Target, the DNA polymerase III chi subunit from Paracoccaceae: MGAVLFYRITRSSVDATVRNLATRALSQGWRVAVRGRSTERLDRLDNDLWLGPDEDFLPHGMAGGPYDADQLVLLTTAAAHTNAAVALMALEGADFAPADVTGMERVWVIFDGNDPYQLEVARNQWRMAVSAGLSAQFWAEEDGSWKKKEESGPAT

Starting design, a 91-residue minibinder: SLNLRGLLEIIEVSERIIRVRGRPKKRVQLLVKFDDPDYTEELREELAEDVKEKVRETEVYKDLESPDDTIFAVVLPENQNIIVIVKITKE

This is the structural model for those sequences.
């Protein structure tokens, strides 16, 4: 059973963080589902993932095509991860259930710590994870580095 | 190079026109599926290079306009899917 890692962003870009973490997940052999709250938000992420240096390009697809099951990184608003993902990224208040964590190697909750709505949703999701007995860590971006602020549940 | 004996299939072509300094550039993502019964993790880098070479030989790739192509492949440790990115510069 993997851990739920909450990443409170204050300086970095959410989209850049997604690119970096998904690239590392792929190097581990993990297909990734990126769950967003709206198709409009995922369209912006999709555009960002198409930009940048060619060698940094992250293979990905928007959900709803005929080959969702084959995508290495699937951008979706749905709870199902049809690409057999073992890593889940819940972006900016996107929902997940404890059952989503049980089947994953890793769950990242990535949110803008300067947005009161996203922070409140993340804190509620933290309480849910702790109440469910899940392995969870809460990380915050401070002074250009990541600091573990809280940890709960069994070791992973 | 590695003798790729499995089937190689380009199953999806995705493309996007982006603007770099106001100039349009066409980027292409090829979703490539293959099955190589002799694949092992030790051969992953060699397989990636061989798949890039075979992709260049396909009619799908040849139909793309690509004077300044950049091609690279992502092969997962336990996955037979490869995604190849072709950057096409339109002038």
């Amino acid at each position: 059973m993997g851990a739920v890692l909450f990443y409170r962003i204050t300086r970095s870009s959410v989209d850049a963080t997604v690119r970096n973490l998904a690239t590392r997940a792929l190097s581990q052999g993990w297909r990734v589902a990126v769950r967003g709250r709206s198709t409009e938000r995922l369209d912006r992420l999709d555009n960002d993932l198409w930009l940048g240096p060619d060698e940094d390009f992250l293979p990905h697809g928007m959900a709803g095509g005929p080959y969702d099951a084959d995508q290495l990184v699937l951008l979706t608003t749905a709870a199902a991860h049809t690409n057999a993902a073992v890593a889940l990224m819940a972006l900016e208040g996107a929902d997940f259930a404890p059952a989503d964590v049980t089947g994953m190697e890793r769950v990242w909750v990535i949110f803008d710590g300067n947005d009161p709505y996203q922070l409140e949703v993340a804190r509620n999701q933290w309480r849910m994870a702790v109440s469910a007995g899940l392995s969870a860590q809460f990380w915050a971006e401070e002074d250009g580095s990541w600091k573990k602020k809280e940890e709960s549940g069994p070791a992973t | 190079s590695l003798n790729l004996r499995g089937l190689l299939e380009i199953i999806e072509v995705s493309e996007r026109i982006i603007r770099v300094r106001g100039r349009p550039k066409k980027r292409v993502q090829l979703l490539v599926k293959f099955d190589d019964p002799d694949y092992t993790e030790e051969l992953r880098e060699e397989l990636a290079e061989d798949v890039k070479e075979k992709v260049r030989e396909t009619e799908v790739y040849k139909d793309l306009e690509s004077p300044d192509d950049t091609i690279f492949a992502v092969v997962l440790p336990e996955n037979q899917n490869i995604i190849v990115i072709v950057k096409i510069t339109k002038e």

The binder laid four strands across a target surface with hydrophobic patches at Trp50, Phe57, Pro59 and Leu72. Around these lay the target's acidic Asp46, Asp54 and Asp70, along with Tyr67 and Gln71. All structures were predicted, and every verdict on binding was computed from them rather than measured. Each step was compared with the reference, the best design up to that point.

## Step 1: Q29L

Q29L made binding less likely, by the model. On strand 2, the binder's Gln29 had rested against target Trp50 and Phe57 and hydrogen-bonded to the His60 backbone. Leucine kept the packing, but its side chain cannot make that bond, which probably explained the loss.

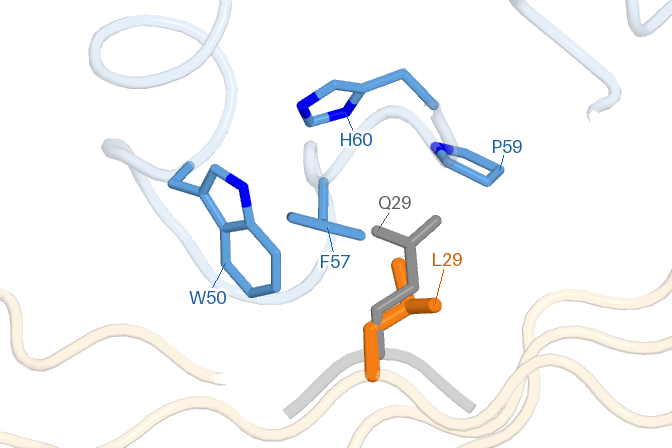
Q29L with target Trp50, Phe57, Pro59 and His60; the old side chain is gray, the new one orange and the target's residues blue. Here and below, any dashes link polar atoms that lie close in one sampled model; the discussion ignores those that don't recur across predictions.

## Step 2: I83S

I83S raised the predicted likelihood of binding and became the reference. This binder loop residue had touched target Pro59 and Leu72, and serine kept only Leu72. Among other changes, binder Val74 reached target Leu72 and binder Arg27 reached target Phe57. Removing the branched side chain may have let the neighbouring strands settle.

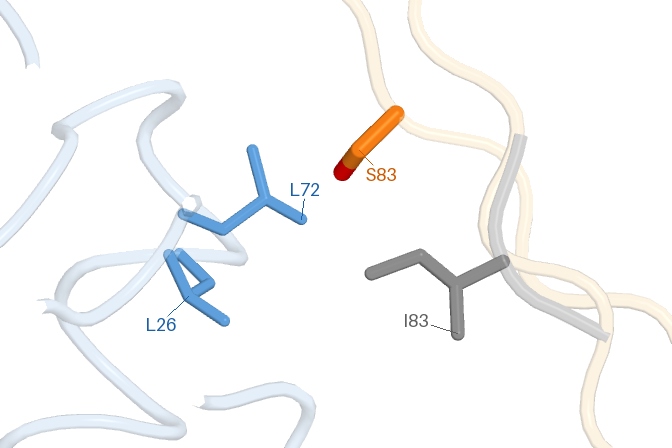
I83S with target Leu26 and Leu72, the old binder overlaid on the new pose.

## Step 3: F72Q

With F72Q, the model found binding far less likely. Phe72, on binder strand 3, had lain against target Asp54 and Phe57. Glutamine instead hydrogen-bonded to the Asp54 backbone and touched target Glu55, apparently a poor trade for nonpolar contact with the Phe57 ring.

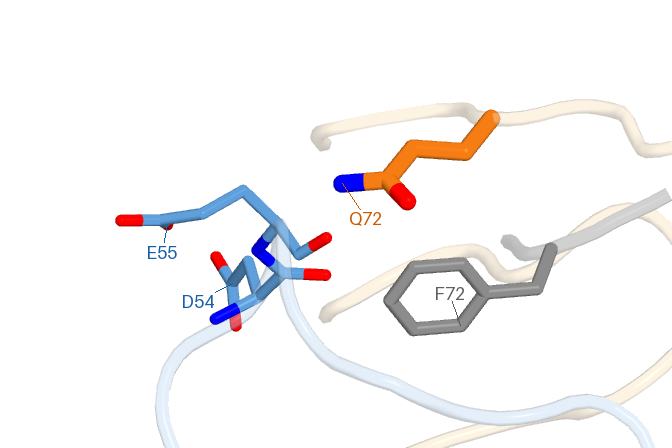
F72Q with target Asp54 and Glu55, the old binder overlaid on the new pose.

## Step 4: E12Q

E12Q left the predicted chance of binding about the same and was not kept. On binder strand 1, glutamine reproduced glutamate's packing against target Tyr67 and its hydrogen bond to Gln71, suggesting that the charge was dispensable.

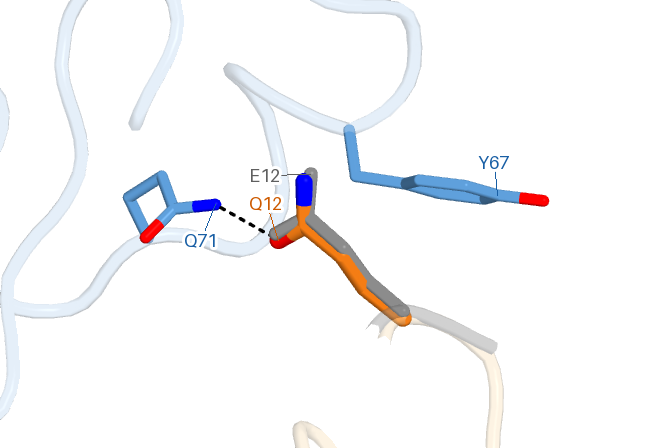
E12Q beside target Tyr67 and Gln71.

## Step 5: E15H+L31H

The E15H+L31H design was about as likely to bind as the reference, by the model, and was set aside. Binder position 15 only grazed target Trp50 before and after. On strand 2, His31 sat closer to target Asp70 and Gln71 than leucine had, while binder Glu12 lost its hold on target Tyr67 and Gln71. Gains and losses may have cancelled.

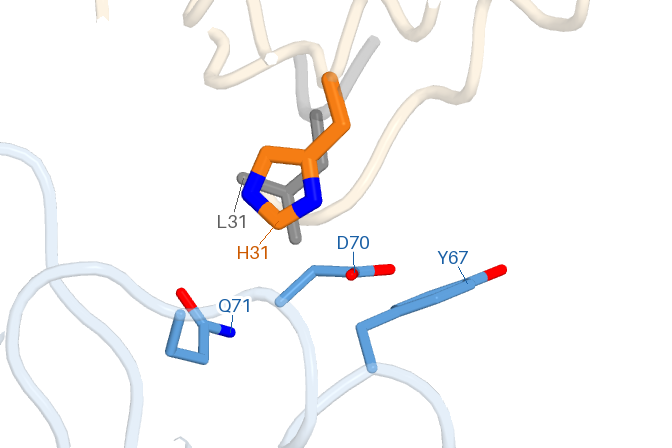
L31H with target Tyr67, Asp70 and Gln71.

## Step 6: E12D

E12D made little difference to the modelled likelihood of binding, so the reference stood. The shorter acid still touched target Tyr67 but gave up the hydrogen bond to Gln71, which therefore seemed to contribute little.

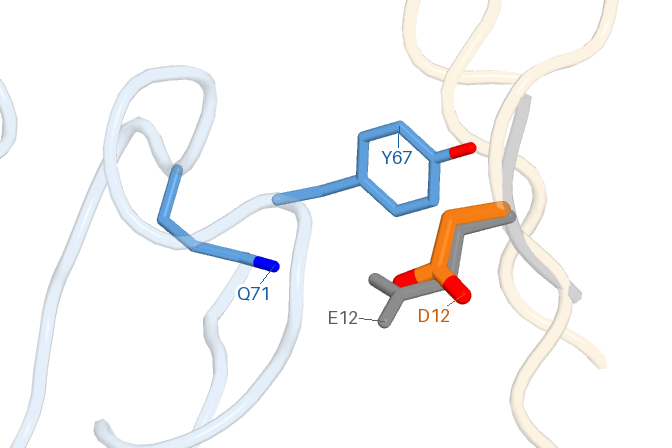
E12D beside target Tyr67 and Gln71.

## Step 7: E15D

Binding became far less likely in the model after E15D. Either acid at this strand 1 position merely brushed target Trp50, so direct contacts did not explain the drop. Elsewhere, binder Lys87 lost its salt bridge to target Asp54. Aspartate is a poor strand former and may have disturbed the sheet.

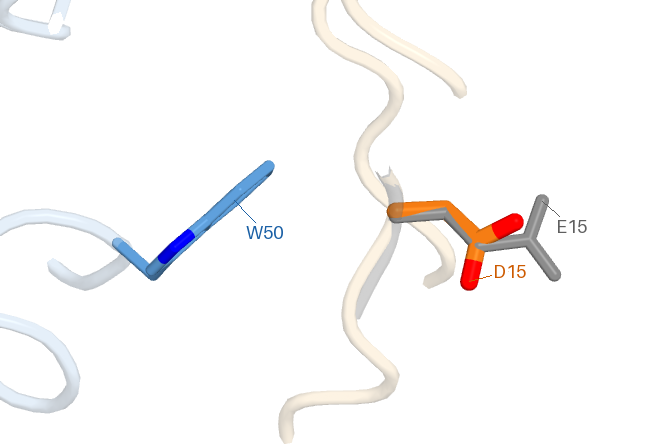
E15D near target Trp50.

## Step 8: K87R

K87R was neither clearly more nor less likely to bind, by the model, and was not adopted. On binder strand 4, arginine preserved lysine's packing and salt bridge with target Asp54. Either positive side chain appeared to serve.

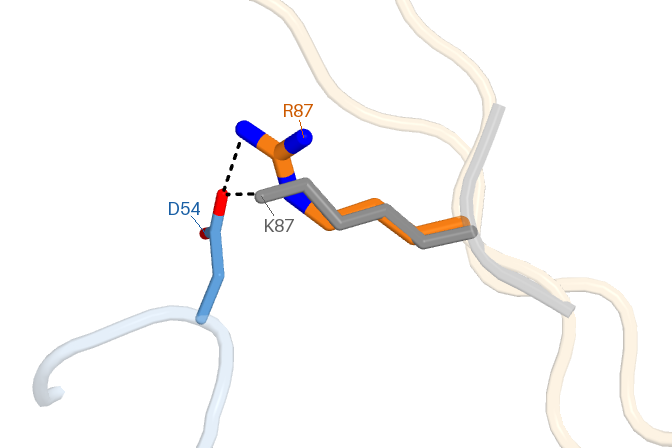
K87R with target Asp54.

## Step 9: S14N+L76G

The model rated S14N+L76G less likely to bind. Binder Asn14 touched target Trp50 as serine had. On strand 3, Leu76 had covered target Asp70 and Leu72, whereas glycine hardly reached Leu72. The binder shifted, and its Lys33 lost a salt bridge to Asp70. The missing leucine was a plausible cause, although neither mutation was tested alone.

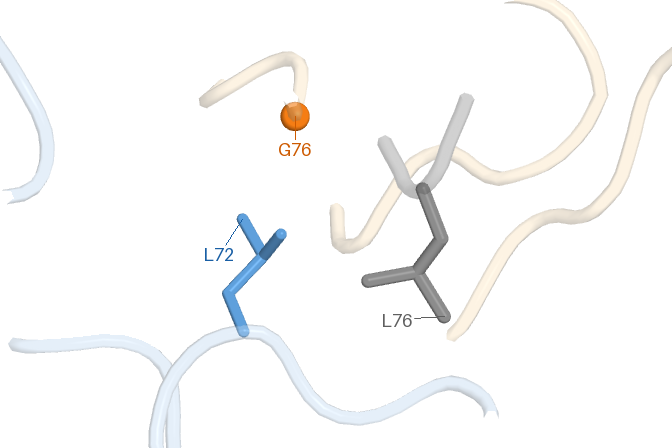
L76G with target Leu72, the old binder overlaid on the new pose.

## Step 10: E15Y

After E15Y, the predicted likelihood of binding held roughly level, and the reference stayed. Tyrosine, like glutamate, scarcely met target Trp50. Tolerance of this large, strand-friendly residue fitted the idea that aspartate had troubled the binder's backbone.

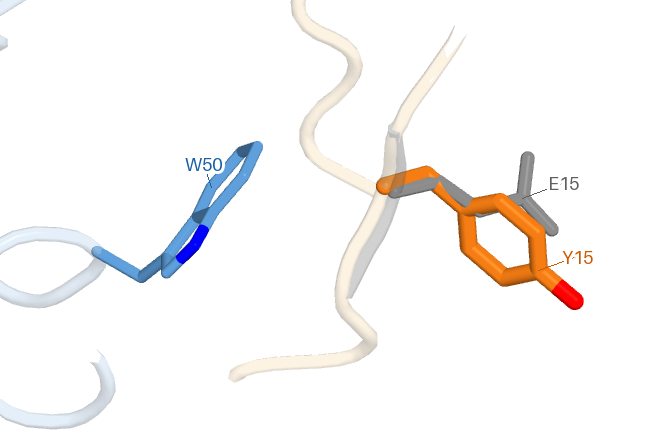
E15Y near target Trp50.

## Step 11: K25N

K25N lowered the computed chance of binding. Lys25, on binder strand 2, had formed a salt bridge with target Asp54, but the short, neutral asparagine found no lasting partner. The pose moved, and binder Phe72 left target Phe57. The charge pair probably helped hold this side of the sheet in place.

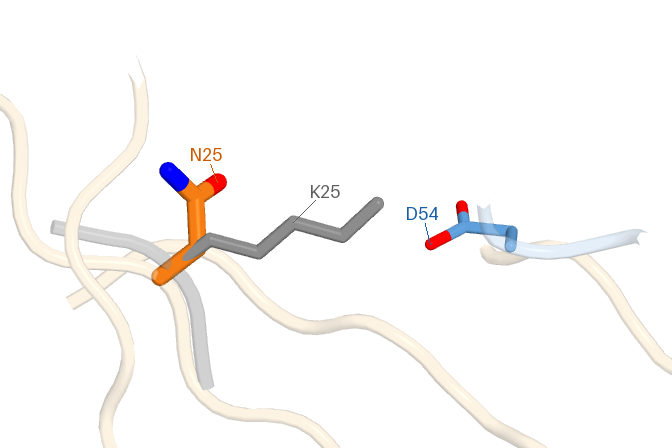
K25N with target Asp54.

## Step 12: F72R

F72R left the design far less likely to bind, by the model. Arginine touched target Glu55 and hydrogen-bonded to the Phe57 backbone, giving up phenylalanine's packing against Asp54 and Phe57 as the binder shifted. As with glutamine, a polar contact seemed unable to replace a hydrophobic one.

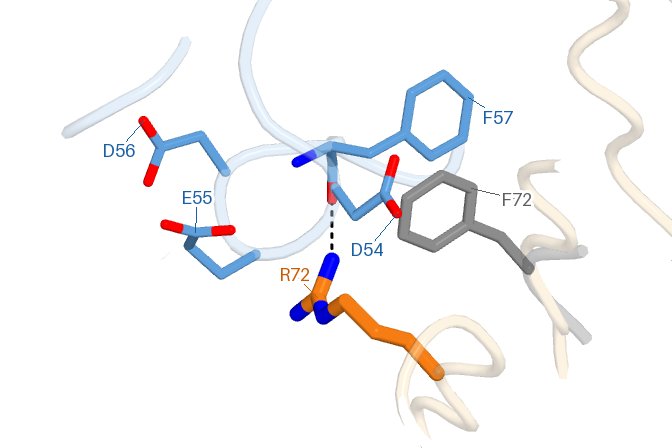
F72R with target Asp54, Glu55, Asp56 and Phe57, the old binder overlaid on the new pose.

## Step 13: P77I+S83P

P77I+S83P was predicted more likely to bind, and both mutations entered the reference. Binder position 77, on strand 3, had no consistent target contact before or after, and Pro83 touched target Leu72 as serine had. Binder Leu31 gained contact with target Asp70, while some packing was lost elsewhere. The contacts offered no clear explanation. Proline may have stiffened the loop, but the credit could not be divided.

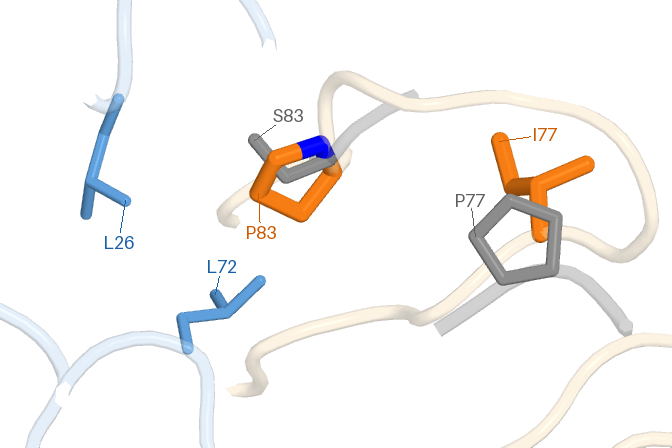
P77I+S83P with target Leu26 and Leu72.

## Step 14: P83I

Restoring the original isoleucine with P83I made binding less likely in the model. Both residues touched target Leu72, so the contacts did not account for it. Isoleucine had now trailed both serine and proline, hinting that this binder loop preferred a compact residue.

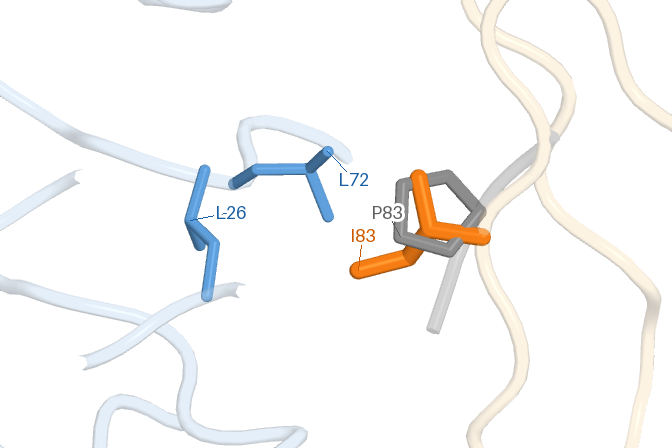
P83I with target Leu26 and Leu72.

## Step 15: R27Y

R27Y sharply reduced the predicted likelihood of binding. From binder strand 2, Arg27 had lain against target Trp50, hydrogen-bonded to the Trp50 and Gly52 backbone, and paired with Asp54. Tyrosine touched target Trp50 and Phe57 but supplied none of those polar links. The pose changed, taking binder Ile11 and Glu12 off target Tyr67, which suggested that arginine had been an anchor.

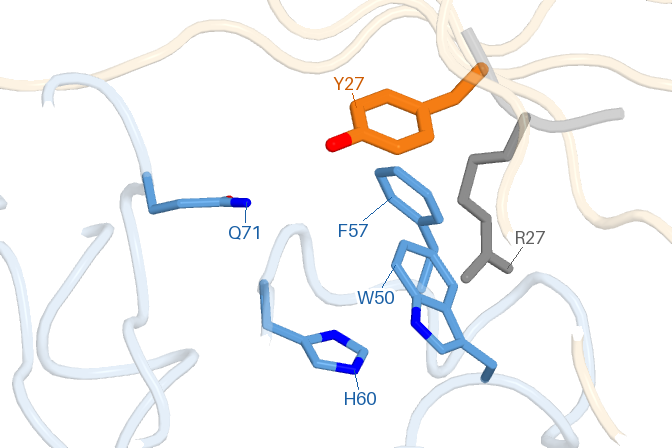
R27Y with target Trp50, Phe57, His60 and Gln71, the old binder overlaid on the new pose.

## Step 16: E12Q

Repeated on the newer reference, E12Q again left binding about equally likely by the model and was not kept. Glutamine retained the hydrogen bond to target Gln71, though this time it lost contact with Tyr67, at no evident cost.

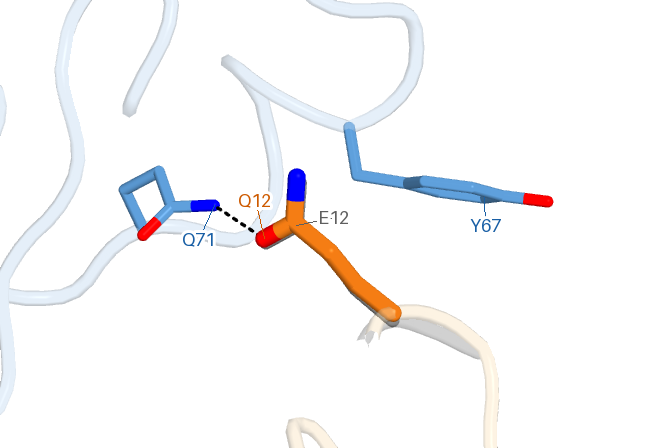
E12Q with target Tyr67 and Gln71.

## Step 17: F72L

The model judged F72L about as likely to bind as the reference, which kept phenylalanine. Leucine maintained the packing against target Asp54 and Phe57, and binder Thr70 gained a hydrogen bond to Asp54. Set beside glutamine and arginine, this implied that hydrophobicity mattered here more than an aromatic ring.

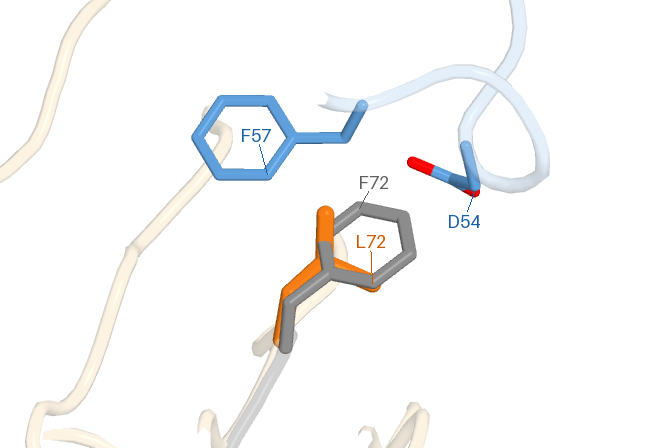
F72L with target Asp54 and Phe57.

## Step 18: E12M

E12M brought no appreciable change in the predicted chance of binding and was not carried forward. Methionine lay against target Tyr67 without glutamate's hydrogen bond to Gln71. Acidic, neutral polar and nonpolar residues had all fared alike at this position.

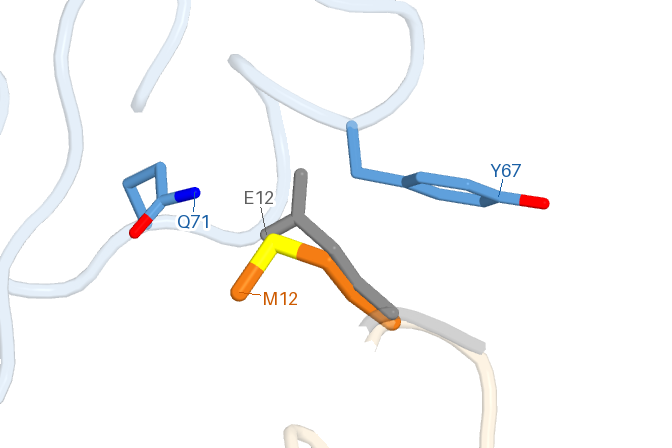
E12M beside target Tyr67 and Gln71.

## The final design

The best design carried P77I+I83P relative to the start. By the model it was far more likely to bind than the starting design, and its interface was predicted with confidence.

Final sequence: SLNLRGLLEIIEVSERIIRVRGRPKKRVQLLVKFDDPDYTEELREELAEDVKEKVRETEVYKDLESPDDTIFAVVLIENQNIPVIVKITKE

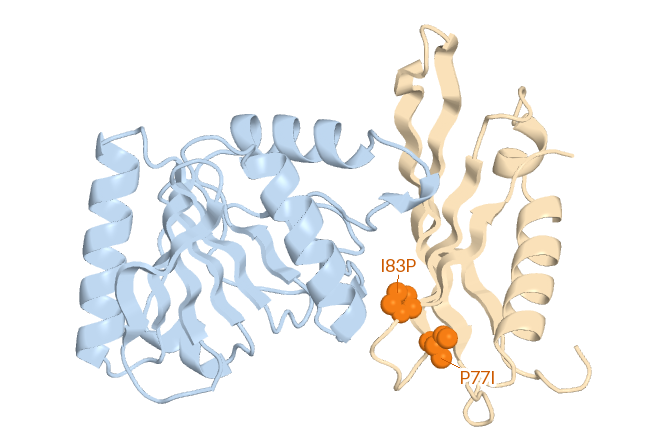
The final complex, with the target pale blue, the binder pale orange and the P77I+I83P side chains as orange spheres.

## What this target wants

The predictions favored a sheet combining hydrophobic cover with well-placed polar anchors. Binder position 27 did better as arginine, spanning target Trp50, the nearby backbone and Asp54, and position 29 as glutamine, reaching the target's His60 backbone. Positive residues surrounded Asp54, with lysine at binder position 25 and lysine or arginine at 87.

Binder position 72 called for a hydrophobic side chain, phenylalanine or leucine, against target Phe57. Near target Leu72, the model preferred compact proline or serine to isoleucine at binder position 83 and, less certainly, leucine to glycine at 76. Binder position 12 accepted everything tried.

The binder changes to avoid, according to the predictions, were polar residues at 72, aspartate within the strand at 15, and replacements that removed the polar links made by positions 25, 27 and 29.